# Antibody Fv mutations against a Leptospira anti-sigma factor antagonist

The starting design is an antibody Fv: VH: QVQLVQSGAEVKKPGASVKVSCKASGYTFTRFIINWVRQATGQGLEWMGWIYIGFGDTGYAQKFQGRVTMTRNTSISTAYMELSSLRSEDTAVYYCARPLDLFGYDALGYWGQGTTVTVSS VL: QSVLTQPPSVSAAPGQKVTISCSGSSSNIGSNDVSWYQQLPGTAPKLLIYDSNERASGIPDRFSGSKSGTSATLGITGLQTGDEADYYCGTGDKSMALANVFGGGTKLTVL

Its target is an anti-sigma factor antagonist from Leptospira: MNEDKIGIRSEEIGNKMIVHVQGNLDVHNTHKIEKDLLTLVSSSGKSVIFNLSEVPFISSAGLRLLVTTLRHCQEQKISIAICGLQPAVEKVFDIIGMQQLFTIYPDLDAALK

In silico complex, binder last:
């Protein structure tokens, strides 16, 4: 798959909705998916886990989308977590303190326990 | 009322080092990165690098790698940029700048007043 | 030279409209939002536009930003003599975490 294209799919495992993201969360892809992502997260009523294991890059727009989604989930009392950060994205999260906003697991298995 | 207040002008000889300070107020200093940007007379803005105040991590533009060191002292809310082995082309105004918010790292919303560094023999 | 390309100068009369272009690549403007800065003589840069098209606090709506592909544009309508300044575009770069890159600047003259 072209890394410039974004893929989003969801699955339900137990009482959680897993949102798998594949591709760059650059400015173009972020704007492309924003409405659908927020609708998807709101529709489940379940705890949400973002699996970012196939996301090699995140822009400021991508970071803002994650925080917007977090605020939306908090307003609707839906818990949200992130798993599977690639090293380059994890470095960005560490530097800007995203772990202070999100529960972050090393992988999906850890997030499902 | 975020403020960034920088140290005063410096005159240096070639081969020396300069250390510019940037004192922050009006926000939680340890939560943000600080960027350093310079501007030679009549020239454009040149990004030098960033420092994350919380853990002291840095990222330098390749041009300055090996000559620049960015540090901070969190107890006095002050960031520092040190440039070594100065040359006449390092004559510039040096700015510290903070992103507008935590996530928009490429939108520099707050700037210090600038520190003029003159390198001459 | 500069990573992002801007015209070196533009000019227009008071009351007119001017646009300033900023050209980059897929690794910078193509992957990131664009910011614009105004620098009045002898002062630090001031953020005008962030997220490609959002005005910073206190910036009048005669300033606007847009972006398409690997290019961005700053628009200024109702030009005033006080708008005479240097203007810079800025953005991130996919090749380096948290990097900033700038255009070479555009000098706006109001005649």
């Amino acid at each position: 798959m072209n890394e410039d294209k974004i893929g989003i799919r969801s699955e339900e495992i137990g009482n959680k909705m897993i949102v798998h993201v594949q591709g760059n969360l650059d400015v173009h892809n972020t704007h492309k998916i924003e409405k659908d992502l927020l609708t998807l997260v709101s529709s489940s009523g379940k705890s949400v886990i973002f699996n970012l294991s196939e996301v090699p890059f995140i822009s400021s727009a991508g970071l803002r989308l994650l925080v917007t989604t977090l605020r939306h989930c908090q307003e609707q009392k839906i818990s949200i977590a992130i798993c599977g950060l690639q090293p380059a994205v994890e470095k960005v999260f560490d530097i800007i303190g995203m772990q202070q906003l999100f529960t972050i697991y090393p992988d999906l298995d850890a997030a499902l326990k | 009322q975020v403020q960034l207040v920088q140290s005063g002008a410096e005159v240096k000889k070639p081969g020396a080092s300069v250390k510019v300070s940037c004192k922050a107020s009006g926000y939680t200093f340890t939560r943000f990165i600080i960027n350093w940007v310079r501007q030679a007379t009549g020239q454009g803005l040149e990004w030098m690098g960033w420092i994350y105040i919380g853990f002291g991590d840095t990222g330098y533009a390749q041009k300055f790698q090996g000559r620049v060191t960015m540090t901070r002292n969190t107890s006095i809310s002050t960031a520092y940029m040190e440039l070594s082995s100065l040359r006449s082309e390092d004559t510039a105004v040096y700015y510290c700048a903070r992103p507008l918010d935590l996530f928009g790292y490429d939108a520099l919303g707050y700037w210090g007043q600038g520190t003029t560094v003159t390198v001459s023999s | 030279q500069s990573v992002l390309t801007q015209p070196p100068s533009v000019s227009a009369a008071p009351g007119q409209k001017v646009t300033i272009s900023c050209s980059g690549s897929s690794s910078n403007i193509g992957s990131n939002d664009v910011s614009w800065y105004q620098q009045l003589p002898g002062t630090a840069p001031k953020l005008l536009i962030y997220d490609s098209n959002e005005r910073a606090s206190g910036i009048p709506d005669r300033f606007s930003g847009s972006k398409s592909g690997t290019s961005a544009t700053l628009g200024i309508t109702g030009l005033q003599t006080g708008d005479e300044a240097d203007y810079y575009c800025g953005t991130g770069d996919k090749s380096m975490a948290l990097a900033n890159v700038f255009g070479g600047g555009t000098k706006l003259t109001v005649l």

All structures and outcomes here are computed, and none has been tested experimentally. Numbering is sequential along each chain.

Heavy-chain CDR-H3 sits against a target helix, where Phe103, Tyr105 and Asp106 hydrogen-bond to target Ser60. Heavy-chain Asp101 and light-chain Asp51 form salt bridges with target Arg64. Heavy-chain Trp50 and Tyr52 join light-chain Leu98 around target Ile95, and the light chain also reaches target loop residues Val27 and Phe57.

## Heavy-chain Arg31Lys

The predicted interaction is essentially unaffected by heavy-chain Arg31Lys. Arginine in CDR-H1 hydrogen-bonds to target Gln100, whereas lysine finds no lasting partner, so that bond appears dispensable. The starting design remains the running best.

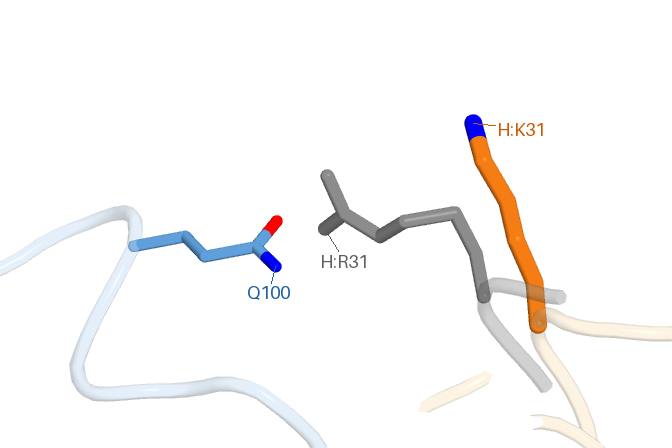
Heavy-chain Arg31Lys beside target Gln100, with the old side chain gray, the new one orange and the target blue. In every panel, a dashed line is a polar contact in that particular model; a bond that most other predictions lack is treated as absent in the text.

## Heavy-chain Phe103Trp and light-chain Ser31Trp

The computed effect of heavy-chain Phe103Trp with light-chain Ser31Trp is severely detrimental. Beforehand, Phe103 lies against target Leu63, Val67, Met98 and Leu101, and Ser31 in CDR-L1 shares a backbone hydrogen bond with target Val27. The mutant cannot be placed reliably; either tryptophan may be too bulky.

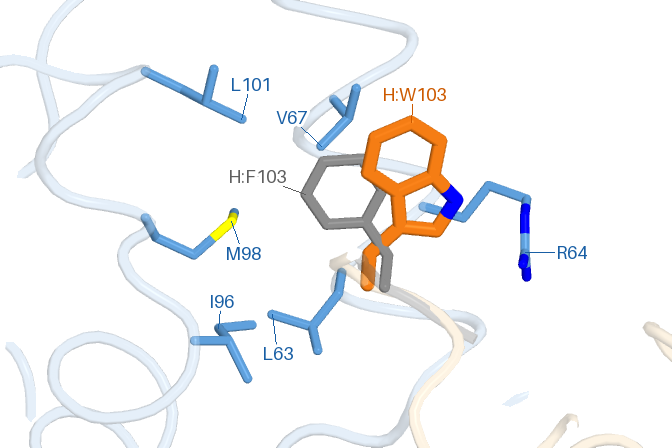
Heavy-chain Phe103Trp with target Leu63, Val67, Met98 and Leu101.

## Heavy-chain Phe55Lys

The modelled verdict on heavy-chain Phe55Lys is beneficial. Phenylalanine in CDR-H2 only grazes target Asp94, while lysine rests against it and forms a salt bridge. Charge complementarity probably explains the gain, and the mutation is carried forward.

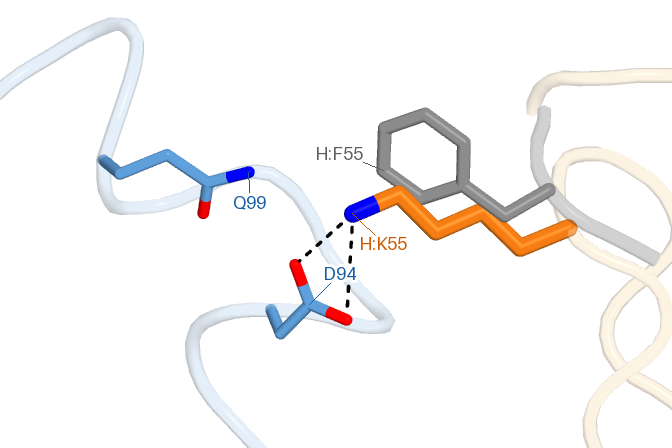
Heavy-chain Phe55Lys with target Asp94 and Gln99.

## Heavy-chain Asp57Tyr

Placed in the running best, heavy-chain Asp57Tyr seems inconsequential for predicted binding. Tyrosine removes a CDR-H2 negative charge near target Asp94, hydrogen-bonds to that residue and touches target Ile95. These contacts look helpful and do not explain the flat result. Aspartate stays.

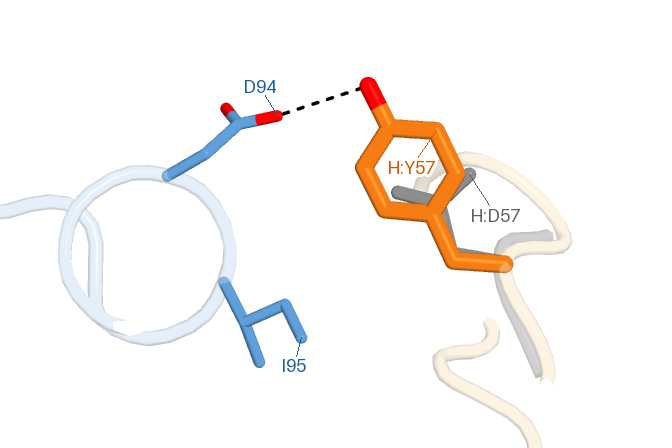
Heavy-chain Asp57Tyr with target Asp94 and Ile95.

## Heavy-chain Arg31Val and light-chain Ser31Lys

The mutant with heavy-chain Arg31Val and light-chain Ser31Lys shows much poorer predicted binding. In the running best, the arginine only brushes target Ile96 and Gln100, while the serine bonds to the backbone of target Val27. The mutant's placement is too uncertain to reveal a cause.

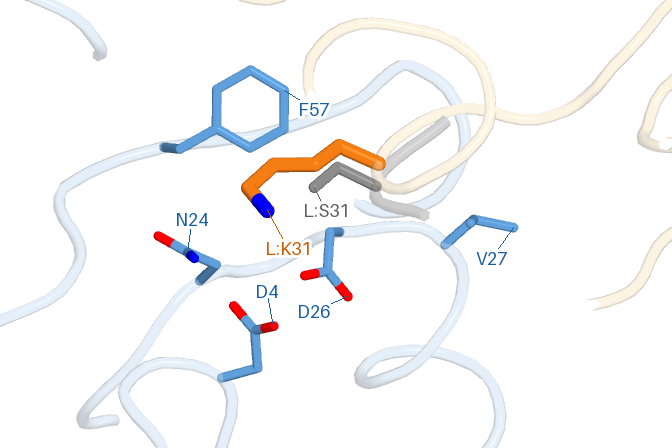
Light-chain Ser31Lys with target Asp4, Asp26, Val27 and Phe57.

## Heavy-chain Asp106Pro

With heavy-chain Asp106Pro, modelled binding deteriorates against the running best. Both residues make only faint contact with target Ser60, so contacts do not explain the loss. Proline may constrain CDR-H3 awkwardly.

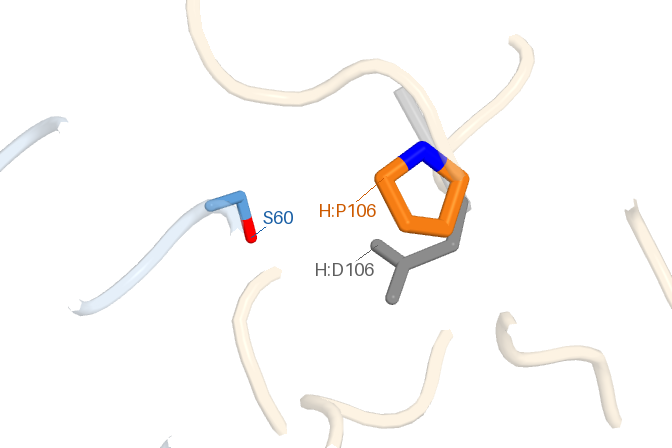
Heavy-chain Asp106Pro beside target Ser60.

## Light-chain Ser31Arg

The predicted interaction suffers with light-chain Ser31Arg. Arginine keeps the backbone bond to target Val27, adds salt bridges to target Asp4 and Asp26, and leans on target Phe57. The added contacts leave the decline unexplained, though a preference for a small residue would also fit the tryptophan and lysine mutants.

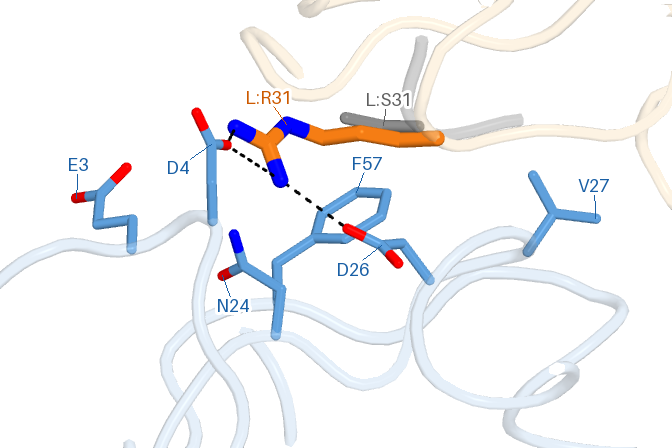
Light-chain Ser31Arg with target Asp4, Asp26, Val27 and Phe57.

## Light-chain Leu98Glu

Light-chain Leu98Glu has a strongly detrimental effect on computed binding. Leucine in CDR-L3 nestles against target Ile95, and with glutamate no dependable binding geometry emerges. A charge is probably costly in this hydrophobic patch.

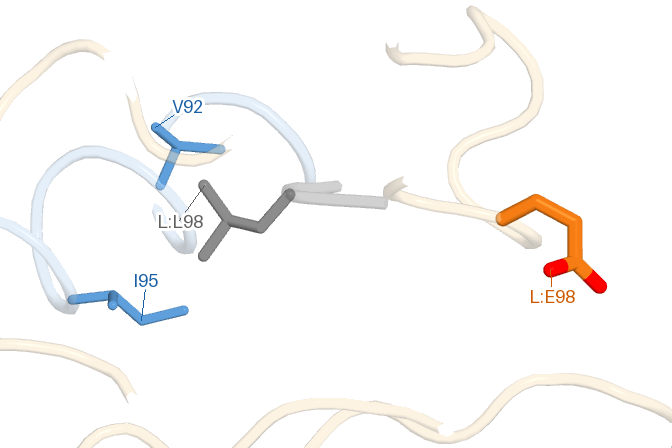
Light-chain Leu98Glu laid onto the earlier design's pose, with target Val92 and Ile95.

## Heavy-chain Tyr105Trp and light-chain Asn32Tyr

For heavy-chain Tyr105Trp with light-chain Asn32Tyr, the computed verdict is neutral. Tryptophan extends its contacts to target Ser59 and Val92, and the new CDR-L1 tyrosine firms up light contacts with target Phe57 and Ser59. However, heavy-chain positions 103 and 105 lose their backbone bonds to target Ser60. Gains and losses may cancel, and neither mutation is kept.

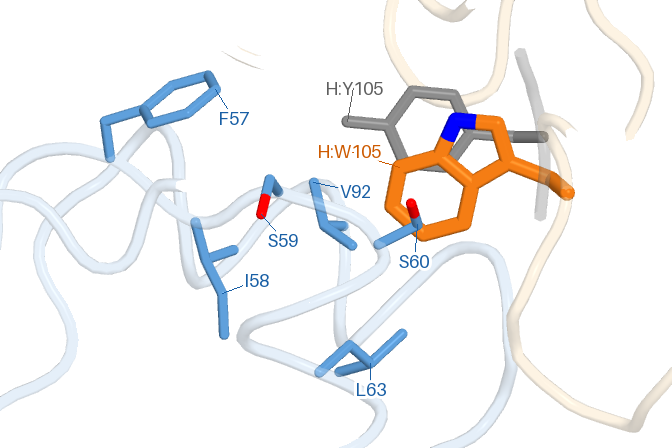
Heavy-chain Tyr105Trp with target Ser59, Ser60, Leu63 and Val92.

## Heavy-chain Gly104Arg and Tyr105Gly

Together, heavy-chain Gly104Arg and Tyr105Gly appear favorable to predicted binding. Arginine lies along target Arg64 despite their like charges, while the new glycine gives up tyrosine's hold on target Ser60 and Leu63. Target Arg64 also trades its salt bridge with heavy-chain Asp101 for one with light-chain Asp33. This rearrangement may drive the gain, but neither mutation can be credited alone. Both enter the running best.

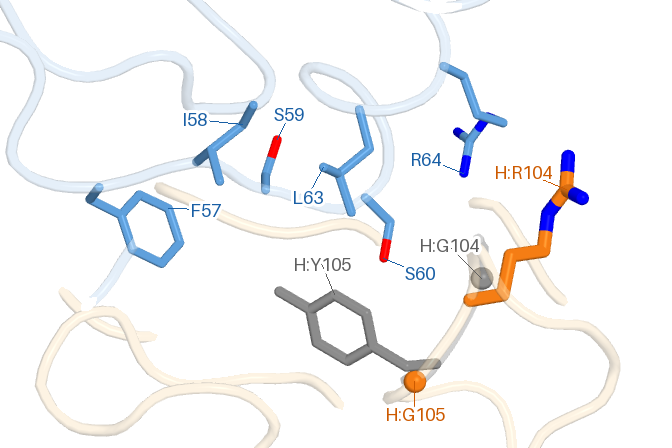
Heavy-chain Gly104Arg and Tyr105Gly with target Ser60, Leu63 and Arg64.

## Heavy-chain Tyr52Phe and light-chain Ser31Lys

The mutant combining heavy-chain Tyr52Phe and light-chain Ser31Lys shows poorer modelled binding. Phenylalanine preserves the CDR-H2 contact with target Ile95. Lysine retains the bond to target Val27 and gains a salt bridge to target Asp4, while light-chain Lys94 pairs with target Glu3. Extra ion pairs again bring no net benefit, although the lost tyrosine hydroxyl could also matter.

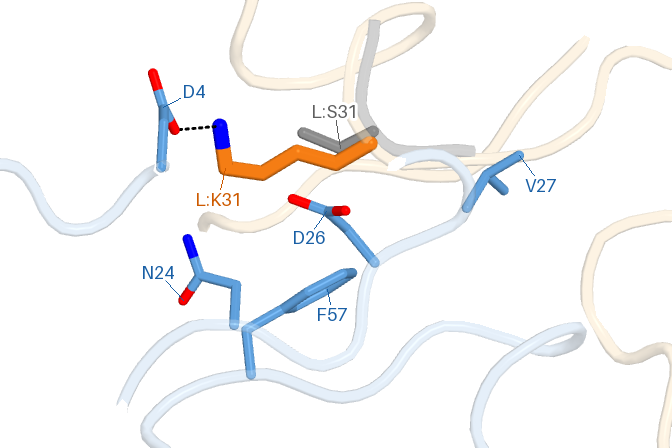
Light-chain Ser31Lys with target Asp4, Asp26, Val27 and Phe57.

## Heavy-chain Asp106His

With heavy-chain Asp106His, predicted binding falls far below the running best. Histidine, like aspartate, merely skims target Ser60, so contacts offer no explanation. Taken with the proline result, this suggests that the loop depends on aspartate's shape or charge.

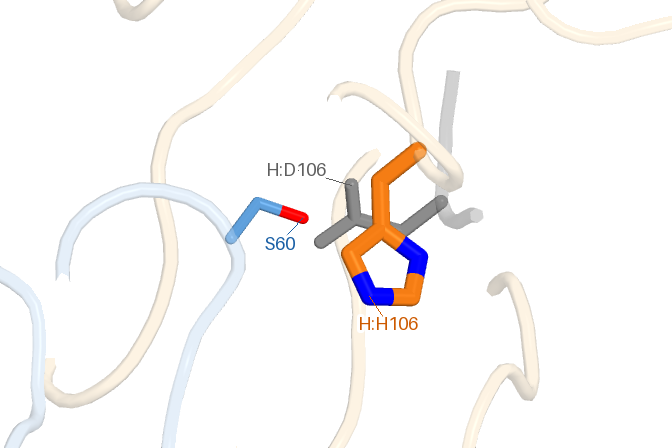
Heavy-chain Asp106His beside target Ser60.

## Heavy-chain Phe103Leu

The modelled interaction benefits from heavy-chain Phe103Leu. Leucine keeps the backbone bond to target Ser60 and the contact with target Val67, and rests against target Arg64 in place of Ile96. Heavy-chain Asp106 also regains its hydrogen bond to target Ser60. A smaller hydrophobic residue may seat the loop better, and leucine is carried forward.

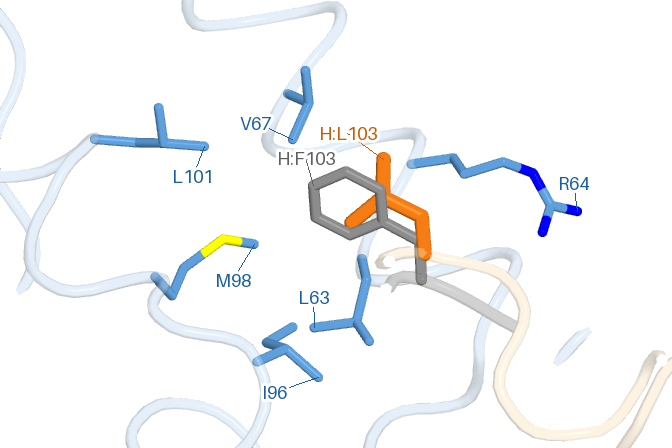
Heavy-chain Phe103Leu with target Leu63, Arg64, Val67 and Ile96.

## Heavy-chain Lys55Asp and light-chain Lys94Ser

The expected effect of heavy-chain Lys55Asp with light-chain Lys94Ser is detrimental. Aspartate pairs with target Lys91 instead of Asp94, while serine in CDR-L3 maintains contact with target Phe57. Losing the bridge to target Asp94 is a plausible cause, but the two effects cannot be separated.

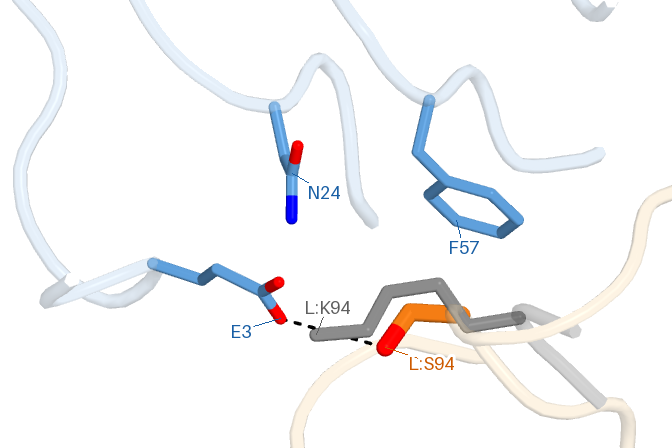
Light-chain Lys94Ser with target Glu3, Asn24 and Phe57.

## Light-chain Asp33Asn and Asp93Lys

The computed verdict on light-chain Asp33Asn with Asp93Lys is unfavorable. Neutral asparagine in CDR-L1 loses the salt bridge to target Arg64, while position 93 in CDR-L3 stays at the fringe of target Phe57. The missing bridge may be responsible, though the charge reversal could contribute.

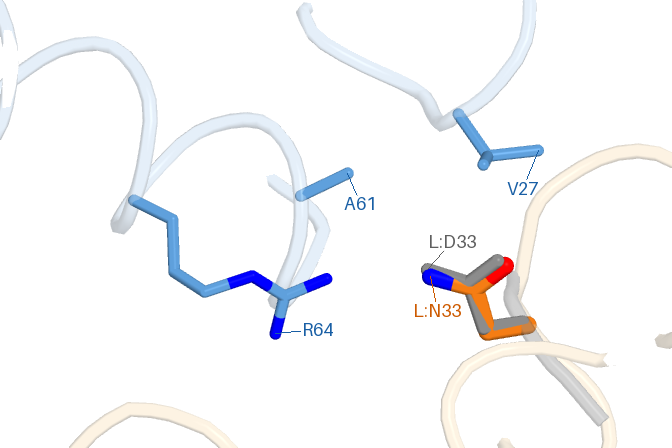
Light-chain Asp33Asn with target Val27, Ala61 and Arg64.

## Heavy-chain Leu102Tyr and light-chain Asp33Trp

In the running best, heavy-chain Leu102Tyr with light-chain Asp33Trp seems highly unfavorable to predicted binding. Tyrosine in CDR-H3 makes fuller contact with target Ile96, and tryptophan spreads over target Val27, Ser60, Ala61 and Arg64. Target Arg64, however, loses its bridge to light-chain Asp33 and its packing with heavy-chain Arg104. Added bulk apparently does not make up for that arrangement.

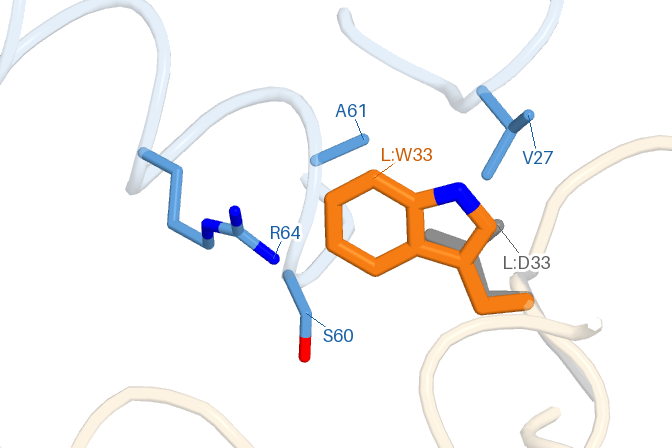
Light-chain Asp33Trp with target Val27, Ser60, Ala61 and Arg64.

## The overall best design and what the target wants

The overall best design is: VH: QVQLVQSGAEVKKPGASVKVSCKASGYTFTRFIINWVRQATGQGLEWMGWIYIGKGDTGYAQKFQGRVTMTRNTSISTAYMELSSLRSEDTAVYYCARPLDLLRGDALGYWGQGTTVTVSS VL: QSVLTQPPSVSAAPGQKVTISCSGSSSNIGSNDVSWYQQLPGTAPKLLIYDSNERASGIPDRFSGSKSGTSATLGITGLQTGDEADYYCGTGDKSMALANVFGGGTKLTVL

It carries heavy-chain Phe55Lys, Phe103Leu, Gly104Arg and Tyr105Gly, with the light chain unchanged. Its predicted binding is far better than the starting design's, and its interface is modelled with moderate confidence.

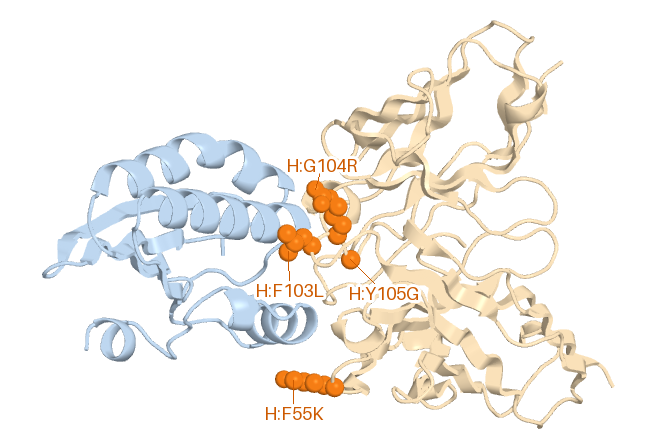
The whole final complex, with the target pale blue, the binder pale orange and side chains that differ from the start as orange spheres.

The predictions favor acidic partners for target Arg64, at light-chain positions 33 and 51, and a lysine at heavy-chain 55 facing target Asp94. Around target Ile95, they favor hydrophobic cover, supplied here by heavy-chain Trp50 and Tyr52 and light-chain Leu98. In heavy-chain CDR-H3, they prefer leucine at 103 against target Val67, Arg104 and Gly105 as a pair, and aspartate at 106 beside target Ser60.

The predictions also favor a small serine at light-chain 31 beside target Val27. Every mutant with a larger residue there fares worse, although only arginine is tested alone. They argue against glutamate at light-chain 98, proline or histidine at heavy-chain 106 and, on the evidence of paired mutations, removing the acid at light-chain 33. Extra salt bridges or aromatic contacts do not by themselves ensure better predicted binding.